The binder covers a helical face of its target, a peptidylprolyl isomerase from Flavobacteriales (possibly a single domain of it), along with a strand near the end of the chain. This surface mixes aromatic and aliphatic side chains with charged ones. The binder is a nanobody, and each chain is numbered sequentially, without an antibody numbering scheme.

Target: MGKVTESEKKSIKAKFLEFQKKGLLSYGKYLKEQQESASKSESKDAYKKYISEQIESNNRRIKEIDDKSDEELDVTNNN

Starting nanobody, the first lead: QVKLQQSGGGLVQPGGSLRLSCAASESISSRYIMGWYRQAPGNQRELVATISYPYYTKYADSVKGRFTISRDNAKNTVYLQMNNLEPGDTAVYYCNLLRLGGRRSIEQYWGQGTQVTVSS

Folding the sequences together gives this model.
């Protein structure tokens, strides 16, 4: 287990948060497309509710990532 | 602790293909970034490709169109398919995992490294 410099911590934190958020934003776009498709068809109410819940969960994950950008996060190398 | 076991690699002629594998000792969660870095002698380790939940991928410009990162969740394994290999791709390739650990912590793990040599 090696020590991580402050410069490395900032770089790793920034990369982790950026890539996580981009993945979540991409998924959110997919979920919104599913929601719009369900609104235009005779989709079951259970499916519409499921999609709505997934959107809300995804939004909470995005907020967690945004909140962590303001926090001091430790970074450990485990090799 | 997560352990990353790499396999694949070897010697190949220019234009050839190789597939690298990296198996994680634990199930891959939705709060991870896995990827591949490479390091040639005398150079800094550089990013090759990453994949993050659910399907977001990013590639170094030098490998776009030739390399593909993918994931098999059932096997807890990430792959790097490397096509049209060039001598400049010669390096030790390292699997990397970043994940949320306990509260306020990001854990980084590295695989053991796999040599890829592209030479005639």
């Amino acid at each position: 287990m090696g020590k991580v410099t402050e410069s490395e911590k900032k770089s790793i934190k920034a990369k982790f948060l950026e890539f996580q958020k981009k993945g979540l934003l991409s998924y959110g776009k997919y979920l919104k497309e599913q929601q719009e498709s369900a609104s235009k068809s005779e989709s079951k109410d259970a499916y519409k509710k499921y999609i709505s819940e997934q959107i809300e969960s995804n939004n909470r994950r995005i907020k967690e990532i945004d909140d962590k950008s303001d926090e001091e996060l430790d970074v450990t190398n485990n090799n | 602790q997560v352990k990353l076991q790499q396999s694949g690699g070897g010697l190949v002629q220019p234009g050839g293909s190789l597939r690298l594998s990296c198996a994680a000792s634990e199930s891959i969660s939705s709060r991870y970034i896995m990827g591949w870095y490479r390091q040639a002698p005398g150079n800094q380790r550089e990013l090759v490709a990453t994949i993050s939940y659910p399907y977001y991928t990013k590639y170094a410009d030098s490998v776009k169109g030739r390399f593909t990162i993918s994931r098999d969740n059932a096997k807890n394994t990430v792959y790097l398919q490397m096509n049209n290999l060039e001598p400049g791709d010669t390096a030790v390739y390292y699997c990397n995992l970043l994940r949320l650990g306990g509260r306020r912590s990001i854990e980084q793990y590295w695989g053991q490294g796999t040599q890829v040599t592209v030479s005639s």

All structures and binding changes here are computed predictions, not measurements.

## Trial 1

Q: Binder Ile33 in CDR1 packs on target Phe16, Phe19 and Gln20, while binder Arg104 in CDR3 touches target Leu73 and pairs backbones with Asp74. What do I33A and R104L do?

A: Predicted binding is essentially unchanged, so neither is kept. Ala33 reaches only Phe19, while Leu104 retains the arginine's contacts, including the backbone pairing.

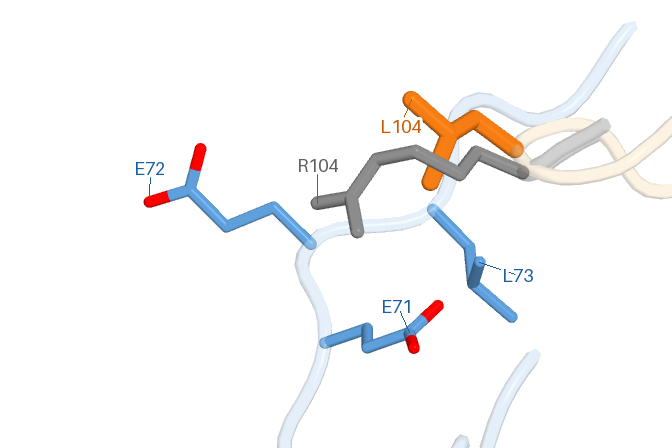
R104L near target Glu71, Glu72 and Leu73, with the old side chain gray, the new one orange and the target's residues blue. Each close-up shows one of several predicted models, with close polar atoms joined by dashes; the description keeps to bonds found in a majority of the models.

## Trial 2

Q: In CDR3, binder Tyr109 rests on target Asn78. How does Y109V fare?

A: It is predicted to be harmless, and the current lead stays. Valine also packs on Asn78, and binder Glu107 gains a hydrogen bond there, so the ring seems dispensable.

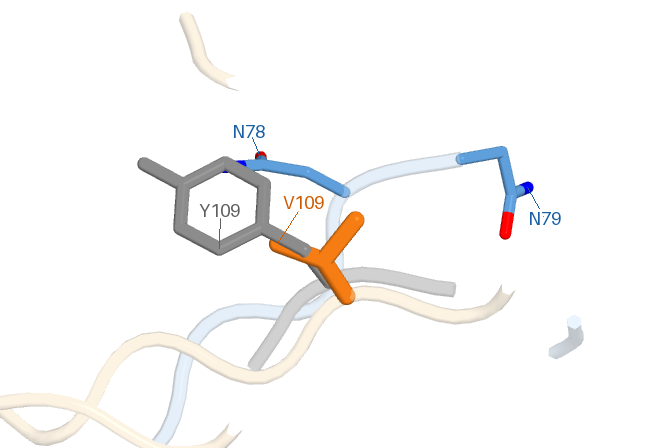
Y109V beside target Asn78 and Asn79.

## Trial 3

Q: Binder Tyr56 in CDR2 lies against target Lys22 and Gly23. What follows from Y56F?

A: Predicted affinity holds steady, and tyrosine stays. Phenylalanine keeps both contacts and adds target Phe19, suggesting that the hydroxyl contributes little.

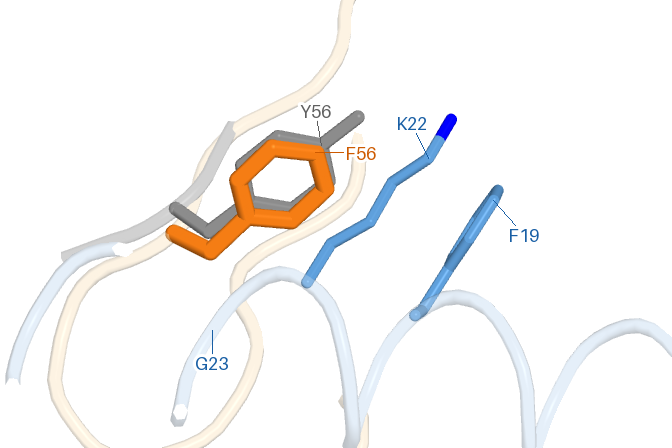
Y56F with target Phe19, Lys22 and Gly23.

## Trial 4

Q: Binder Ile106 in CDR3 packs on target Lys13, Phe16 and Leu73, and pairs backbones with Asp74 and Thr76. What does I106S do?

A: Predicted binding is weaker, and the substitution is dropped. The variant cannot be placed reliably, probably because small, polar serine leaves a hydrophobic patch uncovered.

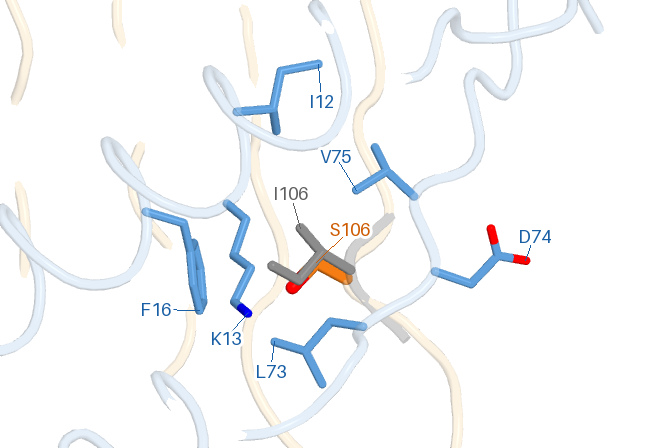
I106S, overlaid on the earlier pose, near target Lys13, Phe16 and Leu73.

## Trial 5

Q: Binder Arg99 in CDR3 grazes target Phe16, and binder Tyr109 touches target Asn78. What happens with R99I and Y109K?

A: Predicted affinity decreases, so both are discarded. No dependable structure emerges to show which is responsible.

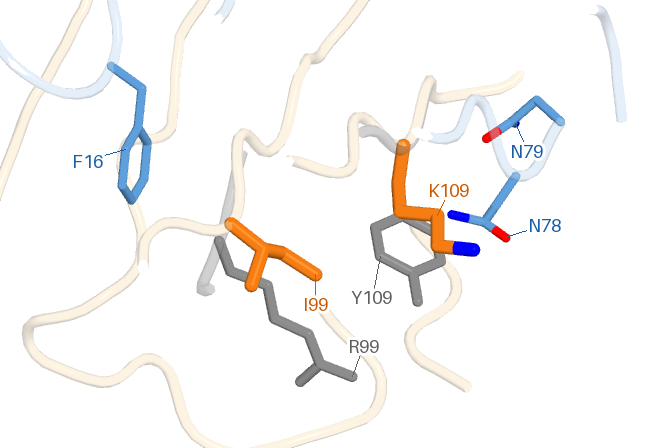
R99I and Y109K, overlaid on the earlier pose, with target Phe16, Asn78 and Asn79.

## Trial 6

Q: What about R99Y alone, replacing the binder arginine that brushes target Phe16?

A: It is predicted to be harmful and is not kept. The binding arrangement becomes uncertain, which arginine's marginal contact does not explain.

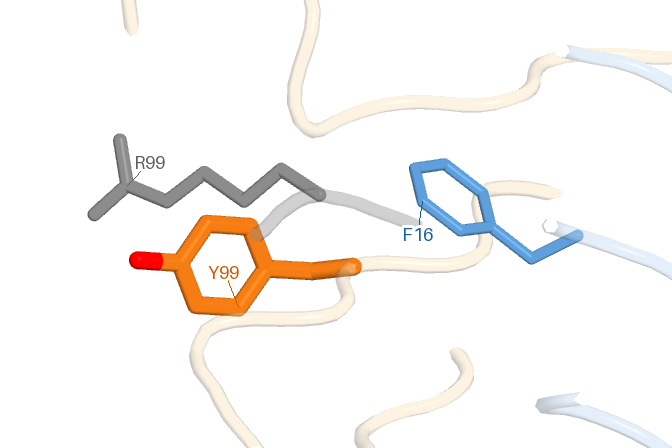
R99Y near target Phe16.

## Trial 7

Q: Binder Tyr56 covers target Lys22 and Gly23, and binder Leu100 in CDR3 packs on target Phe16 and Lys68. How do Y56V and L100R fare?

A: Predicted binding is weaker, with no reliable pose, and the current lead stands. Losing the flat ring could be costly, as could putting a positive charge near Lys68.

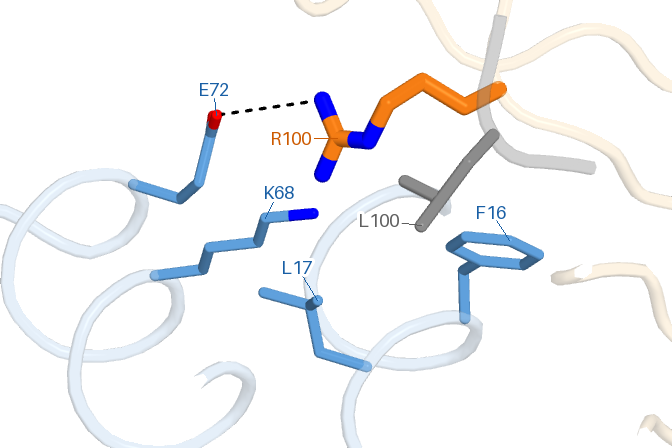
L100R near target Phe16, Lys68 and Glu72.

## Trial 8

Q: Binder Ile33 contacts target Phe16, Phe19 and Gln20, while binder Arg99 skims target Phe16. What comes of I33V and R99K?

A: Predicted affinity increases, and this becomes the current lead. Both residues keep their predecessors' contacts, and binder Ser52 now packs on Phe19. The fit may be snugger, but neither substitution can be credited alone.

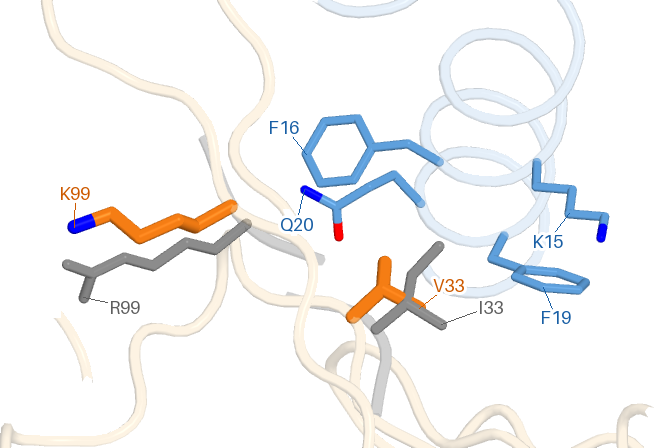
I33V and R99K with target Phe16, Phe19 and Gln20.

## Trial 9

Q: Binder Arg31 in CDR1 forms a salt bridge with target Glu64. Binder Ser52 in CDR2 packs on target Phe19 and hydrogen-bonds to its backbone. What do R31Y and S52N do?

A: The pair is predicted to be harmful and is dropped. Asn52 keeps serine's contacts, while Tyr31 hydrogen-bonds to Glu64 and touches target Ile65. The lost charge pairing is a plausible cause, though it is not tested alone.

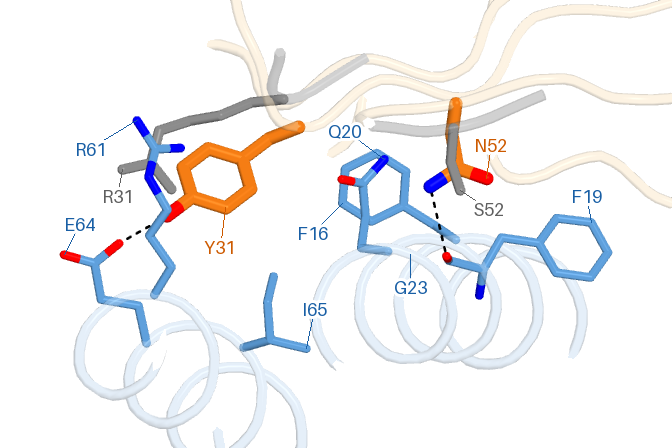
R31Y and S52N with target Phe19, Glu64 and Ile65.

## Trial 10

Q: Binder Leu98 in CDR3 packs on target Ile12 and Phe16, and binder Tyr109 on target Asn78. What follows from L98R and Y109E?

A: Predicted binding is much weaker, and neither is kept. No trustworthy pose is found. Burying arginine against hydrophobic residues could be costly, but the glutamate may also contribute.

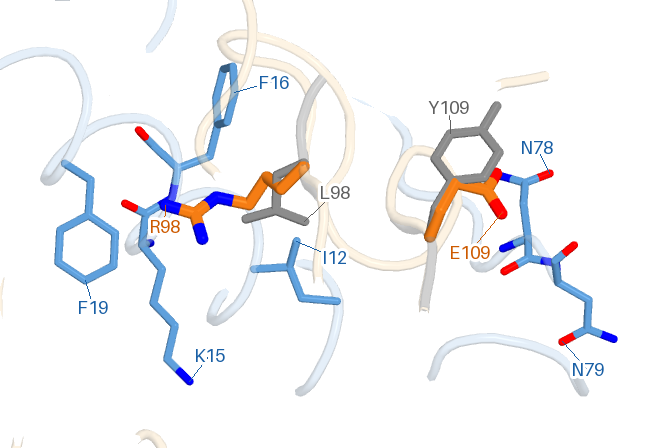
L98R and Y109E, overlaid on the earlier pose, with target Ile12, Phe16 and Asn78.

## Trial 11

Q: Binder Tyr56 sits on target Lys22 and Gly23, and binder Ser105 in CDR3 touches target Asp74. How do Y56L and S105G fare?

A: Predicted affinity decreases sharply, so the current lead stays. Placement is uncertain. Leucine may fit the helix less well than a ring, or flexible glycine may loosen the binder's strand.

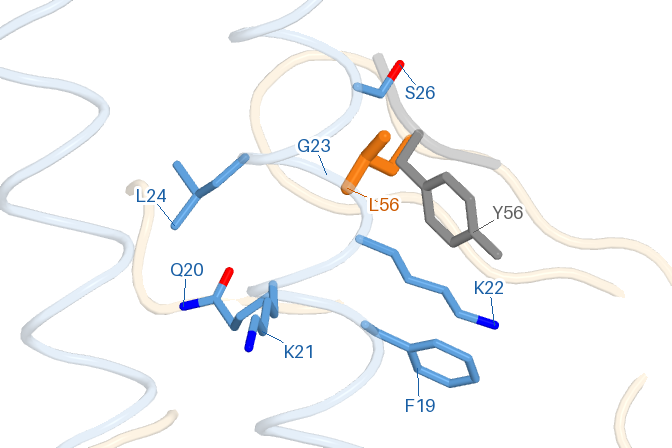
Y56L, overlaid on the earlier pose, near target Lys22 and Gly23.

## Trial 12

Q: Binder Lys58 in CDR2 packs on target Phe19 close to Lys22, and binder Ser105 touches target Asp74. What happens with K58E and S105T?

A: Predicted binding is stronger, and both are carried forward. Glu58 keeps the Phe19 contact and forms a salt bridge with Lys22, while Thr105 only brushes Asp74 and Thr76. Turning repulsion into attraction is a likely reason, though threonine may help too.

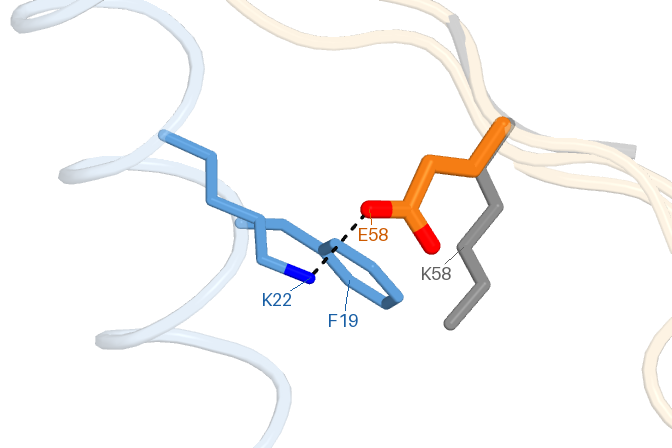
K58E with target Phe19 and Lys22.

## Trial 13

Q: Binder Lys99 lightly touches target Phe16. What does the reversion K99R do?

A: It is predicted to be harmless, and lysine stays. Arginine makes the same faint contact, so the two seem interchangeable in this design.

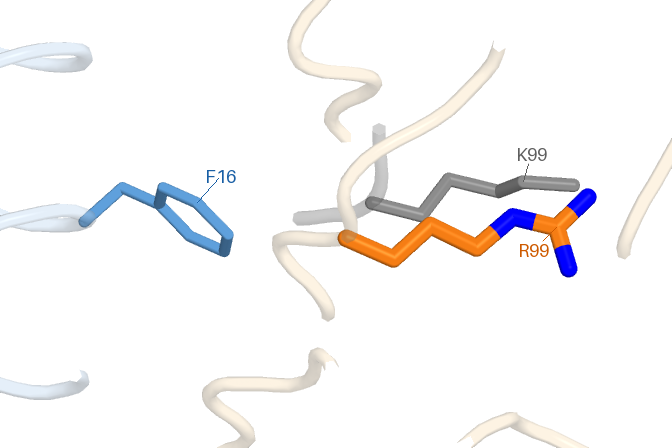
K99R near target Phe16.

## Trial 14

Q: Binder Ser52 both packs on target Phe19 and hydrogen-bonds to its backbone. What comes of S52T?

A: Predicted affinity is about the same, and serine is retained. Threonine keeps the packing but loses the hydrogen bond, which therefore seems nonessential.

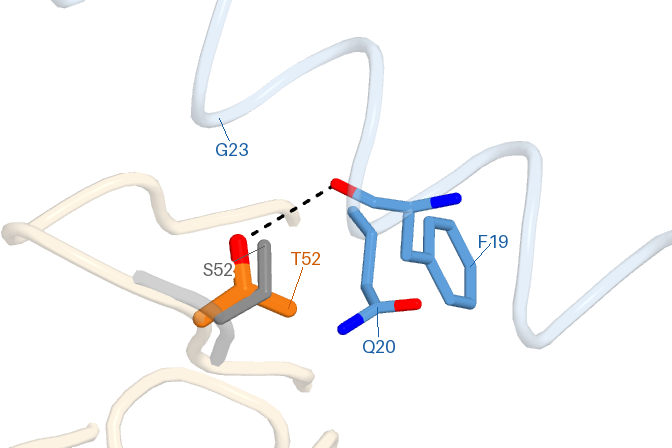
S52T with target Phe19, Gln20 and Gly23.

## Trial 15

Q: Binder Ser30 in CDR1 hydrogen-bonds to target Arg61. How does S30D fare?

A: It is predicted to be helpful and joins the current lead. Asp30 hydrogen-bonds to Arg61 through its backbone, and its negative charge probably suits the nearby arginine.

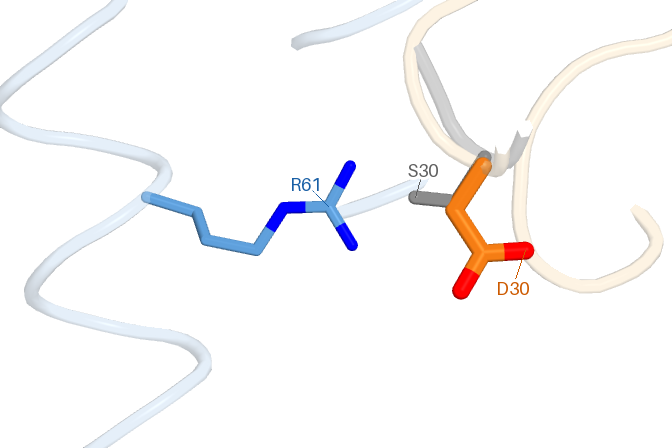
S30D beside target Arg61.

## Trial 16

Q: Binder Lys99 grazes target Phe16, while binder Ile106 packs on target Lys13, Phe16 and Leu73. What do K99W and I106L do?

A: Predicted affinity increases, and both are kept. Leu106 preserves that packing and the backbone pairing, and also reaches target Ile12. Trp99 makes no lasting target contact. Leucine may fill the patch better, but an indirect effect of tryptophan is possible.

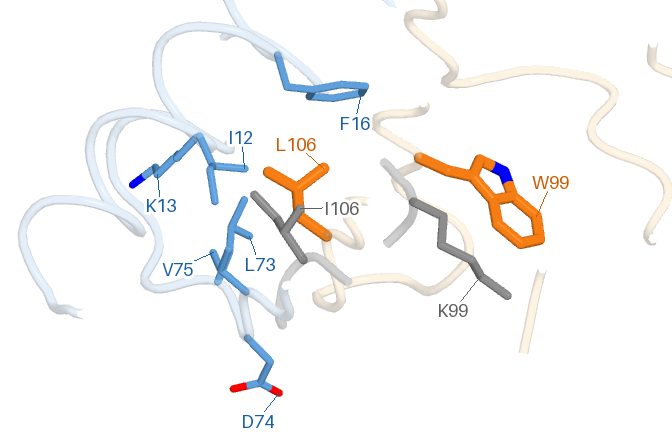
K99W and I106L with target Ile12, Lys13, Phe16 and Leu73.

## Trial 17

Q: Binder Glu58 touches target Phe19 and forms a salt bridge with Lys22. Binder Arg104 now forms one with target Glu71 and bonds to the backbones of Glu72 and Asp74. What follows from E58D and R104P?

A: Predicted binding is far weaker, with no dependable pose, and both are dropped. Proline lacks an amide hydrogen and may disrupt the strand pairing, while the shorter aspartate may reach Lys22 poorly.

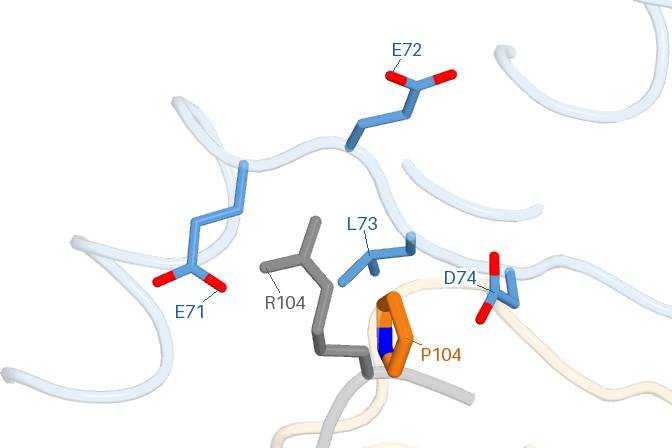
R104P, overlaid on the earlier pose, near target Glu71, Glu72 and Asp74.

## Trial 18

Q: Binder Tyr53 in CDR2 packs on target Leu24 and Arg61 and makes a backbone hydrogen bond to Gln20. Binder Leu98 now touches target Lys15 and Phe16. What happens with Y53N and L98Y?

A: Together they are predicted to be very harmful, and the current lead stands. Asn53 keeps the hydrogen bond but loses the packing, while Tyr98 touches target Ile12 and Phe16. Uncovering Leu24 or crowding Phe16 could account for the result.

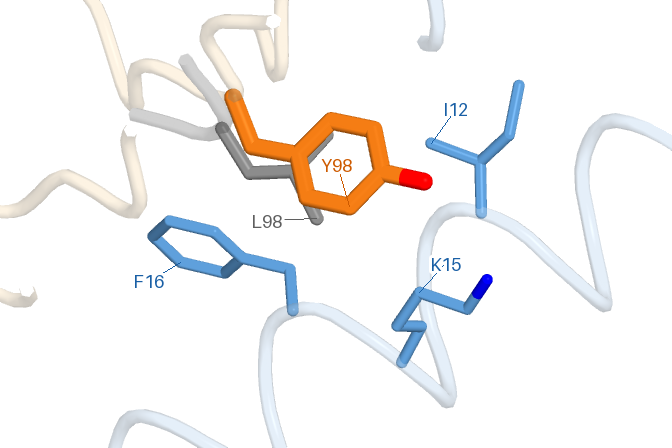
L98Y with target Ile12, Lys15 and Phe16.

## What the target wants

The best design comes from trial 16 and differs from the start by S30D, I33V, K58E, R99W, S105T and I106L. Its predicted binding is much stronger than the start's, and its interface is modelled with confidence.

Final nanobody: QVKLQQSGGGLVQPGGSLRLSCAASESISDRYVMGWYRQAPGNQRELVATISYPYYTEYADSVKGRFTISRDNAKNTVYLQMNNLEPGDTAVYYCNLLWLGGRRTLEQYWGQGTQVTVSS

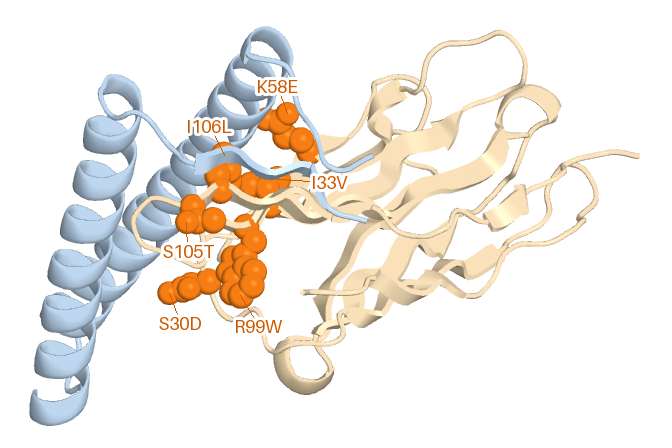
The final complex, with the target pale blue, the binder pale orange and side chains that differ from the start as orange spheres.

The predictions favor aliphatic side chains at binder positions 33, 98, 100 and 106, around target Phe16 and its neighbors, and aromatic rings at binder 53 and 56, over target Leu24 and Gly23. Around this core they favor complementary charges: binder Asp30, Arg31 and Glu58 end up in salt bridges with target Arg61, Glu64 and Lys22, respectively. The binder's CDR3 backbone should stay paired with target Asp74, Thr76 and Asn78.

Binder position 52 tolerates threonine and 109 valine, while the contacts give no clear rule for 99. The predictions argue against serine at 106 and tyrosine at 99. Less certainly, since these were tried only in pairs, they argue against charges at 98, 100 or 109, losing the rings at 53 or 56, and proline or glycine in the pairing strand.